# Loop and helix contacts in a designed minibinder against a DUF3347 domain

## The starting design and how it sits

The target is a DUF3347 domain-containing protein from Flavobacterium, and the chain shown may be one domain of it. The binder is a minibinder of 66 residues. Every structure and every binding outcome described here is computed, and none has been measured.

Target sequence: MKNLIIAFSLFFAVGASAQAKKQLTPAKATPKAAVVAAPKLTNLEKAQKNVADLNAFIPLSAEKQATFTELFTTKYKMLEGAGDSADRKQIISYQIARKIEASIDAESFEKIKSNETLFQKLTN

Starting design: DDDDDDEAADVRSLYRRLKRLMRENPNDNGFFDDEFLAYLEFLMEKGDVENARFFLENAIDILEDA

Computed backbone of the complex, before any changes:
Amino acid sequence: MKNLIIAFSLFFAVGASAQAKKQLTPAKATPKAAVVAAPKLTNLEKAQKNVADLNAFIPLSAEKQATFTELFTTKYKMLEGAGDSADRKQIISYQIARKIEASIDAESFEKIKSNETLFQKLTN
Amino acid sequence: DDDDDDEAADVRSLYRRLKRLMRENPNDNGFFDDEFLAYLEFLMEKGDVENARFFLENAIDILEDA
Repeated sequence: MKNLIIAFSLFFAVGASAQAKKQLTPAKATPKAAVVAAPKLTNLEKAQKNVADLNAFIPLSAEKQATFTELFTTKYKMLEGAGDSADRKQIISYQIARKIEASIDAESFEKIKSNETLFQKLTN
Repeated sequence: DDDDDDEAADVRSLYRRLKRLMRENPNDNGFFDDEFLAYLEFLMEKGDVENARFFLENAIDILEDA
């Protein structure tokens, strides 16, 4: 019963996002950051999502979370530079996979590789 | 029209600059490590200067913006 009230609050938050549908035409600088920030992610924010997904699967120390945040931020910066080049993206993904492997124990890395969906999210 | 010696020299110069930046930023993220450098050396040795330049220029840009 108490969770229904919390779920209603979630609907309110979703409604606020729907109110921002005008953000589809952010030609002006008006509420650029306030409205657009939620649907547009920086490389750091994308990296933080990668770390959250990884940490939910294999719990990480705060030090490791910081290390992976910087690694995944670099991944997204390199991917931006790669543009549409599948070959360059594949090399970036390989390098990221190697760095993940080097940063954790072998057992944890094998678990990550076996979760193909997660592994693809972390390396692309 | 394509002088591979000029391109290779540019790539070697970028590689030296990257190594200097890595020394100046030793606590940066783990992406710019010895394995990344070994991959760049592999590209340069096989003559893949276009990909070597790409990774060098992007690595330098990231490290200089840090």

The binder meets a helical surface of the target through a loop and two helices. In the loop, binder Phe31 reaches into a largely nonpolar patch formed by target Leu71, Thr74, Met78, Gln95 and Ile96, while Phe32 rests on Thr74. Next to them, binder Asp33 forms a salt bridge with target Lys99, and Glu35, at the start of helix 2, forms one with Arg98. Further along helix 2, Tyr39 lies against Ile91.

Helix 3 covers the other side. Binder Asn51 hydrogen-bonds to target Arg88, Phe54 sits over Gly81, Ala82 and Arg88, and Phe55 touches Met78, Ile91 and Ile92. Asn58 and Ile62 extend the contact along Met78, with Ile62 also reaching Lys77. The target thus offers a greasy centre edged by positive charge, and the binder answers with aromatic rings and acids.

## Helices 2 and 3 across Ile91, Met78 and Arg88

The first design carries F36W/F55M, and this variant of the binder is predicted to lose affinity. In helix 2, Phe36 only grazes target Gln95 and Lys99, whereas Trp36 settles on Gln95. In helix 3, Phe55 touches Met78, Ile91 and Ile92, but Met55 keeps only Ile91. The hydrogen bond from Asn51 to Arg88 also disappears. The thinner contact at position 55 may outweigh the gain at 36, though the pair cannot be separated. The starting design remains the best design so far.

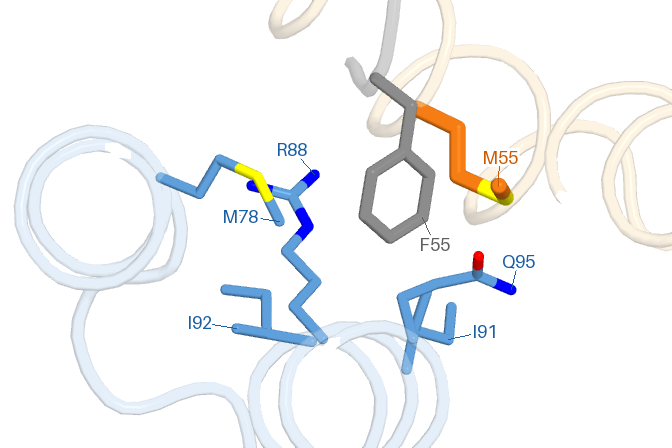
Close-up of F55M, with the old side chain in gray, the new one in orange and target residues Met78, Arg88, Ile91, Ile92 and Gln95 in blue. The close-ups each come from a single predicted structure, whose polar contacts are dashed; some don't hold up in repeat predictions, and the text doesn't count them.

The next design makes one replacement in helix 2, Y39F, and its interface is predicted to be worse than that of the best design so far. Both Tyr39 and Phe39 lie against target Ile91, so the nonpolar contact survives. What goes is the hydroxyl group, and binder Asp33 also loses its close contact with Lys99. Tyrosine's polar edge probably matters here, although no hydrogen bond to the target is seen to break. The starting design is kept.

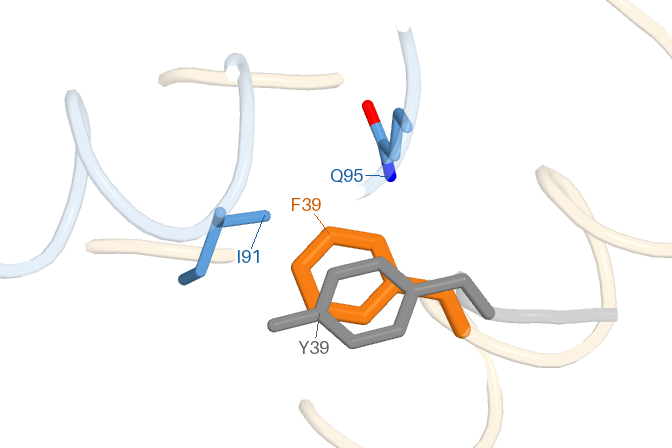
Close-up of Y39F beside target residues Ile91 and Gln95.

Two replacements in helix 3 follow, N51P/I62W. Set against the best design so far, the pair is predicted to be much worse. Before the change, Asn51 hydrogen-bonds to target Arg88 and Ile62 covers Lys77 and Met78. Afterwards neither new side chain is placed reliably enough for its contacts to be read. Proline has no side-chain group to replace asparagine's hydrogen bond, which may contribute, but the share of each replacement is unknown. The pair is not carried forward.

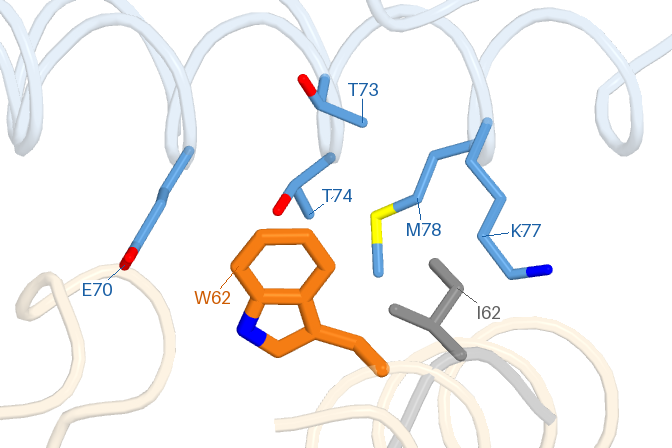
Close-up of I62W with target residues Glu70, Thr73, Thr74, Lys77 and Met78.

## The loop at Lys99 and the N-terminal end of helix 3

A change is now made to two neighbouring loop residues, F32S/D33Y, and the predicted outcome for binding is a steep decline. Phe32 rests on target Thr74, while Ser32 makes only a passing approach to Arg98. Asp33 holds Lys99 through a salt bridge, and Tyr33 finds no lasting partner on the target. The whole binder also adopts a different pose. Loss of the negative charge facing Lys99 is a likely factor, but the smaller residue at 32 may matter as much. The starting design stays in place.

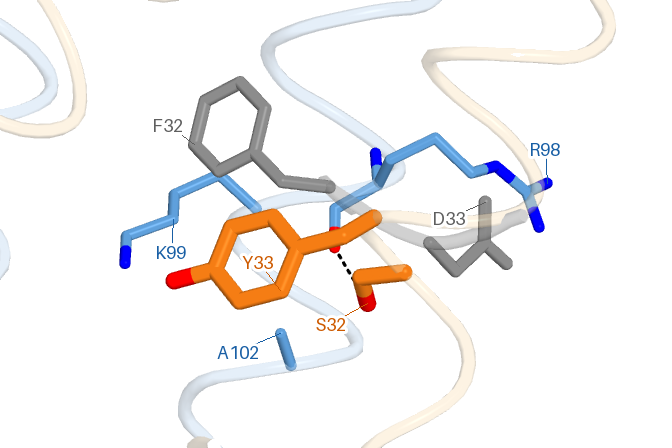
Close-up of F32S/D33Y with target residues Arg98, Lys99 and Ala102, the old binder laid onto the new pose.

Relative to the best design so far, E50F, a replacement in helix 3, is predicted to bind worse. Glu50 lies at the margin of the interface, just within reach of target Arg88, and Phe50 comes no closer. The amount of contact is therefore much the same, but its character is not: an acid near an arginine gives way to an uncharged ring. The lost charge attraction is a plausible reason for the decline. Glu50 is retained.

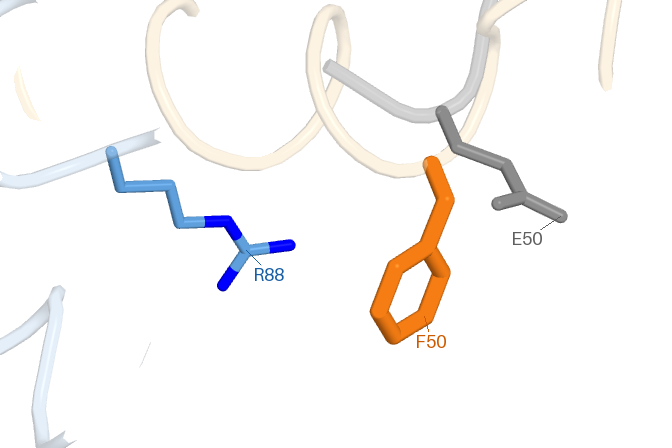
Close-up of E50F beside target residue Arg88.

## The loop before Phe31 and helix 3 along Met78

The design with N29D/N58T is predicted to keep its affinity. In the loop, Asn29 barely reaches target Leu71, whereas Asp29 touches Glu70 and Leu71 and hydrogen-bonds to Thr74. In helix 3, Thr58 covers Met78 just as Asn58 does. The new contacts at 29 might be expected to help, but Asp29 also brings a negative charge close to that of Glu70, which may cancel the benefit. As the two are equivalent, the starting design is still the reference.

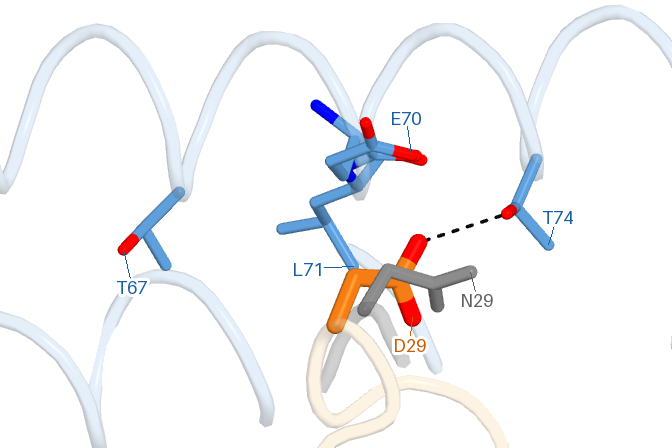
Close-up of N29D with target residues Thr67, Glu70, Leu71 and Thr74.

One position earlier in the loop, the replacement is D28H, and its interface is predicted to be better than that of the best design so far. Neither Asp28 nor His28 has a lasting contact with the target. Elsewhere, binder Asp33 loosens from Lys99 and Phe55 from Met78, which would sooner suggest a loss. The contacts therefore do not explain this result. D28H is carried forward and becomes the best design so far.

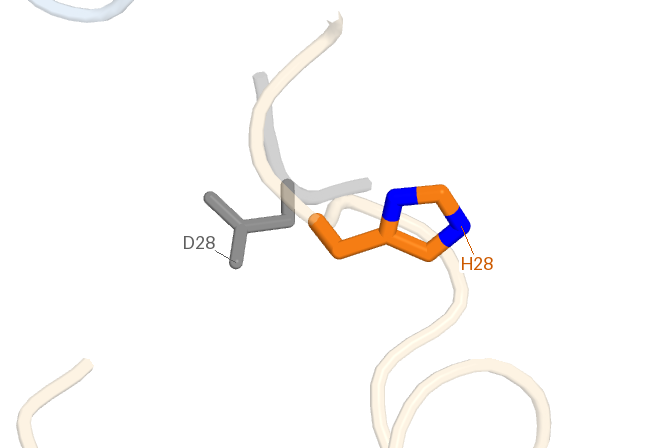
Close-up of D28H, the old binder laid onto the new pose, with no target residue close enough to be drawn.

On this new background, helix 3 receives A59G. Compared with the best design so far, it is predicted to be equivalent. Ala59 comes only marginally close to target Met78, and so does Gly59. Contacts return between Asp33 and Lys99 and between Phe55 and Met78, and Phe36 now meets Gln95, yet none of this shifts the prediction. One methyl group seems to matter little at a position that makes so little contact. Ala59 is kept.

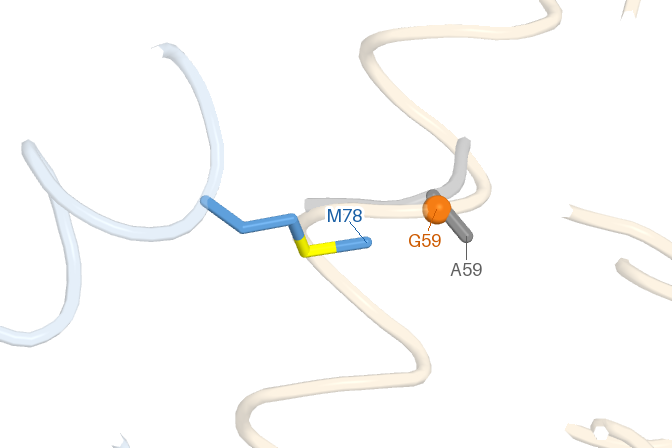
Close-up of A59G beside target residue Met78.

## Tyr39 at Ile91 and Ala59 at Met78

Y39F is now made to the binder that carries His28, and the predicted outcome for binding is again a decline. Phe39 still lies against target Ile91, as Tyr39 does. The pose shifts, Phe31 gains contact with Lys99, and Phe55 regains Met78, but these additions do not rescue the design. The missing hydroxyl is once more the likeliest cause, since it is the only chemical difference. Tyr39 stays.

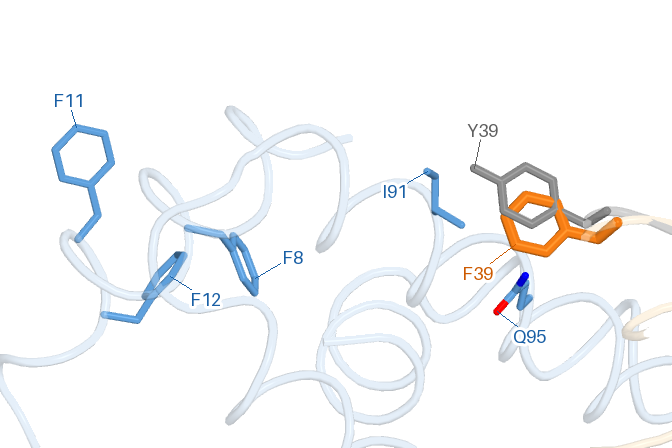
Close-up of Y39F with target residues Phe8, Phe11, Phe12, Ile91 and Gln95.

Relative to the best design so far, A59V is predicted to bind far worse. Unlike Ala59, Val59 makes firm contact with target Met78. Yet Phe32 lets go of both Thr74 and Met78, and Asn58 lets go of Met78, while Asp33 and Phe55 regain Lys99 and Met78. The larger side chain probably crowds its neighbours at this spot. The alanine is retained.

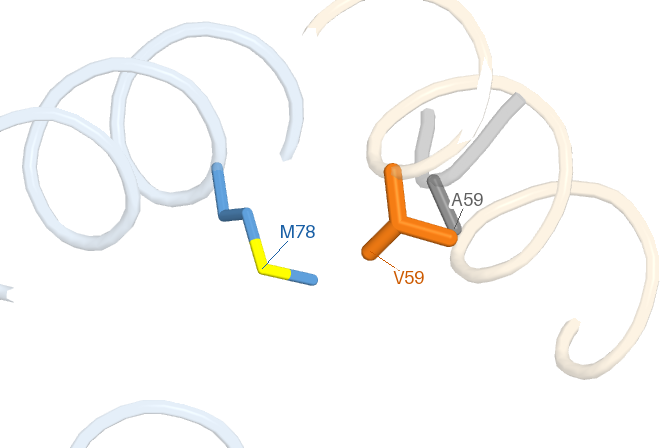
Close-up of A59V beside target residue Met78.

The design with F42I/A59V is also predicted to lose affinity, and by a wide margin. Position 42, in helix 2, has no lasting contact with the target as either Phe or Ile. Val59 again covers Met78 while Phe32 again withdraws from Thr74 and Met78, and this time Glu35 gives up its salt bridge with Lys99. Crowding by Val59 remains the simplest reading, as A59V alone also brings a large predicted loss; whether F42I adds anything is unclear. Neither replacement is adopted.

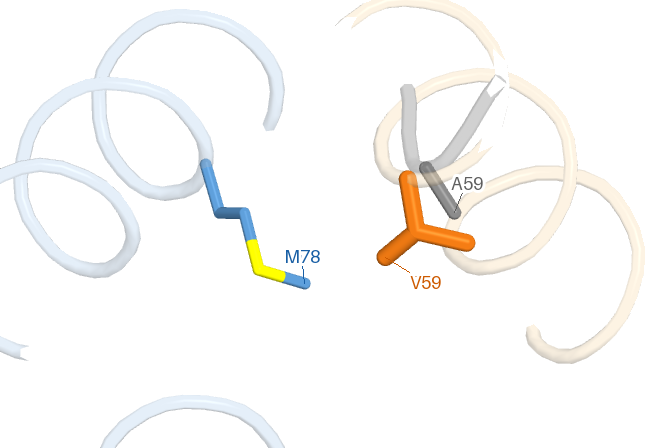
Close-up of A59V, from the design F42I/A59V, beside target residue Met78.

Two replacements in helix 3 come next, E50D/F55W, and their interface is predicted to equal that of the best design so far. Asp50 stays at the edge of target Arg88, as Glu50 does, and keeps the negative charge. Phe55 touches Ile91 and Ile92 in the current best, and Trp55 adds Met78 and Arg88. The broader contact brings no predicted gain, perhaps because one large aromatic ring already serves this surface well. The reference design does not change.

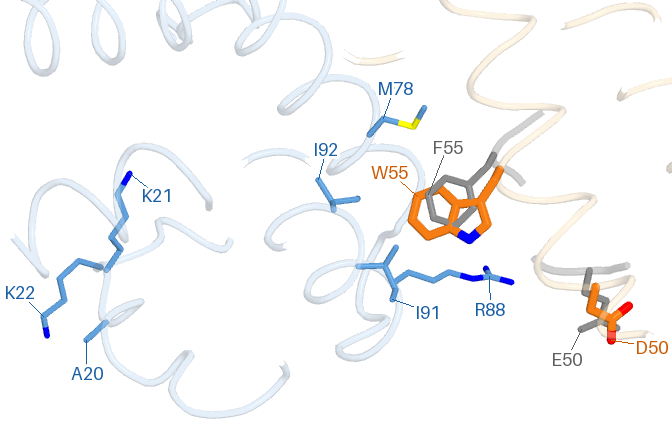
Close-up of F55W/E50D with target residues Ala20, Lys21, Lys22, Met78, Arg88, Ile91 and Ile92.

## Phe31, the charged rim and Phe54

F31Q/F55L replaces two aromatic residues, one in the loop and one in helix 3. Set against the best design so far, the pair is predicted to be much worse. Phe31 touches target Leu71, Thr74, Met78, Gln95 and Ile96, and Phe55 touches Ile91 and Ile92. The new side chains are not modelled with enough certainty to say what they touch. A polar glutamine is a poor match for the nonpolar part of this patch, which may explain much of the loss, but the two effects are not isolated. Both phenylalanines remain.

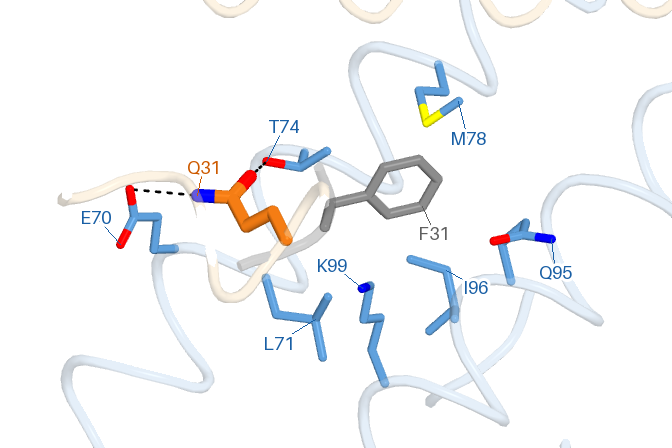
Close-up of F31Q with target residues Glu70, Leu71, Thr74, Met78, Gln95, Ile96 and Lys99.

A change is made at the start of helix 2, E35M, and the predicted outcome for binding is a decline. In the current best, Glu35 forms salt bridges with both target Arg98 and Lys99. Met35 still lies against Arg98 but cannot form either bridge. A new hydrogen bond from the backbone of binder Gly30 to Lys99 does not make up the difference. The lost negative charge is the probable reason. Glu35 is kept.

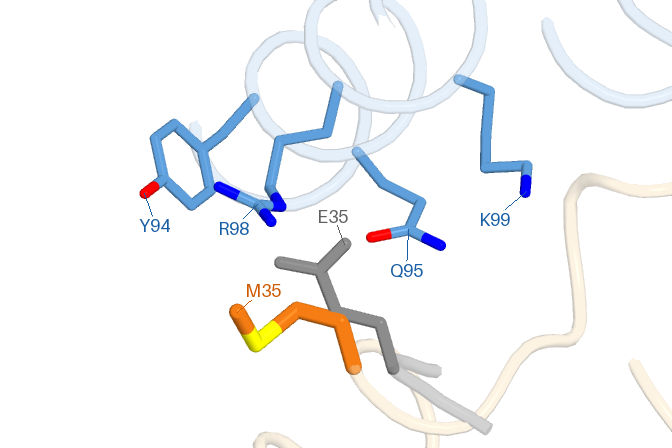
Close-up of E35M with target residues Tyr94, Gln95, Arg98 and Lys99.

Relative to the best design so far, G30V/L43M is predicted to bind better. In the loop, Gly30 hardly meets target Lys99, whereas Val30 covers Thr67 and Leu71. Position 43, in helix 2, has no lasting contact with the target before or after. Asp33 also regains Lys99, and Phe55 regains Met78. The added nonpolar surface at 30 is the likelier source of the gain, but this design does not separate it from L43M. Both replacements are carried forward with D28H, forming the new best design so far.

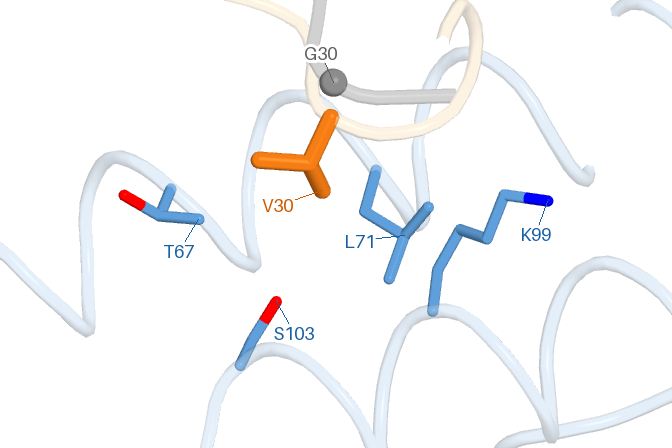
Close-up of G30V with target residues Thr67, Leu71, Lys99 and Ser103.

On that background, the design with D33V/F54S is predicted to lose a great deal of affinity. Asp33 holds target Lys99 by a salt bridge, and Phe54 covers Gly81, Ala82 and Arg88. Neither Val33 nor Ser54 has a dependable position in the model. Valine cannot pair with the lysine's charge, and serine offers far less surface than phenylalanine, so either could be responsible. The pair is not adopted.

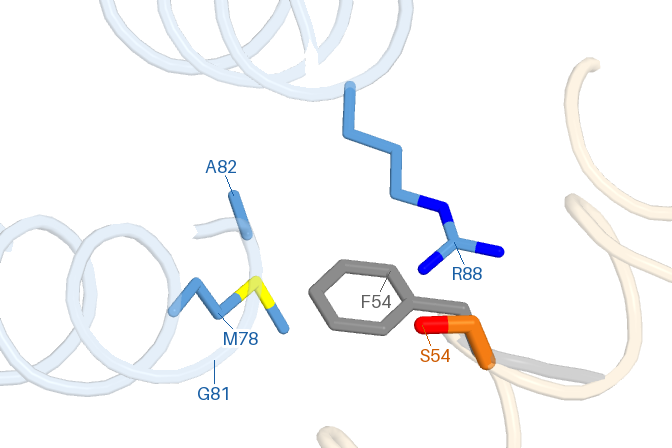
Close-up of F54S with target residues Met78, Gly81, Ala82 and Arg88, the variant laid onto the earlier design's pose.

The overall best is therefore the design with D28H/G30V/L43M, predicted to bind far better than the starting design.

Final design: DDDDDDEAADVRSLYRRLKRLMRENPNHNVFFDDEFLAYLEFMMEKGDVENARFFLENAIDILEDA

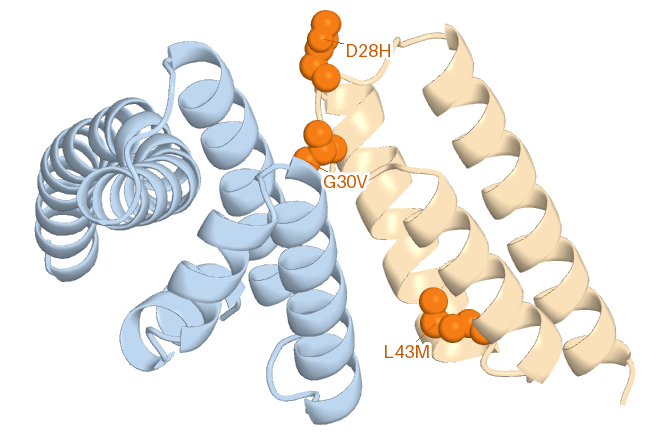
The whole final complex, with the target in pale blue, the binder in pale orange and the side chains that differ from the start as orange spheres.

## What this target wants from a binder

The predictions favor a binder that fills the nonpolar centre with aromatic side chains and meets the basic rim with acids. Phe31 is the hub of the loop, touching Leu71, Thr74, Met78, Gln95 and Ile96. In helix 3, Phe54 and Phe55 cover the surface from Gly81 to Ile92. Position 55 appears to accept Trp as well as Phe, while the designs with Met or Leu there are predicted to fare worse, always alongside a second replacement. Valine at 30 looks useful against Thr67 and Leu71, with the same caution.

Around the rim, Glu35 serves Arg98 and Lys99, and its replacement by Met is unfavorable on its own. Asp33 faces Lys99, and both designs that remove its charge decline sharply in the predictions, though each also changes a phenylalanine. Near Arg88, an acid at position 50 is preferred to Phe, and Asp seems as good as Glu.

Size and polarity matter in finer ways too. Tyr39 is favored over Phe against Ile91 on two backgrounds. Position 59 should stay small, since Gly matches Ala but Val is strongly unfavorable. Asn51 and Ile62 are best left alone, although they are only tested together. His28 is favored for reasons the contacts do not reveal, a reminder that a residue outside the interface can still change the prediction. Above all, the predictions advise against removing negative charge near Arg98 and Lys99, and against adding bulk at position 59, beside Met78, where neighbouring side chains already fill the space.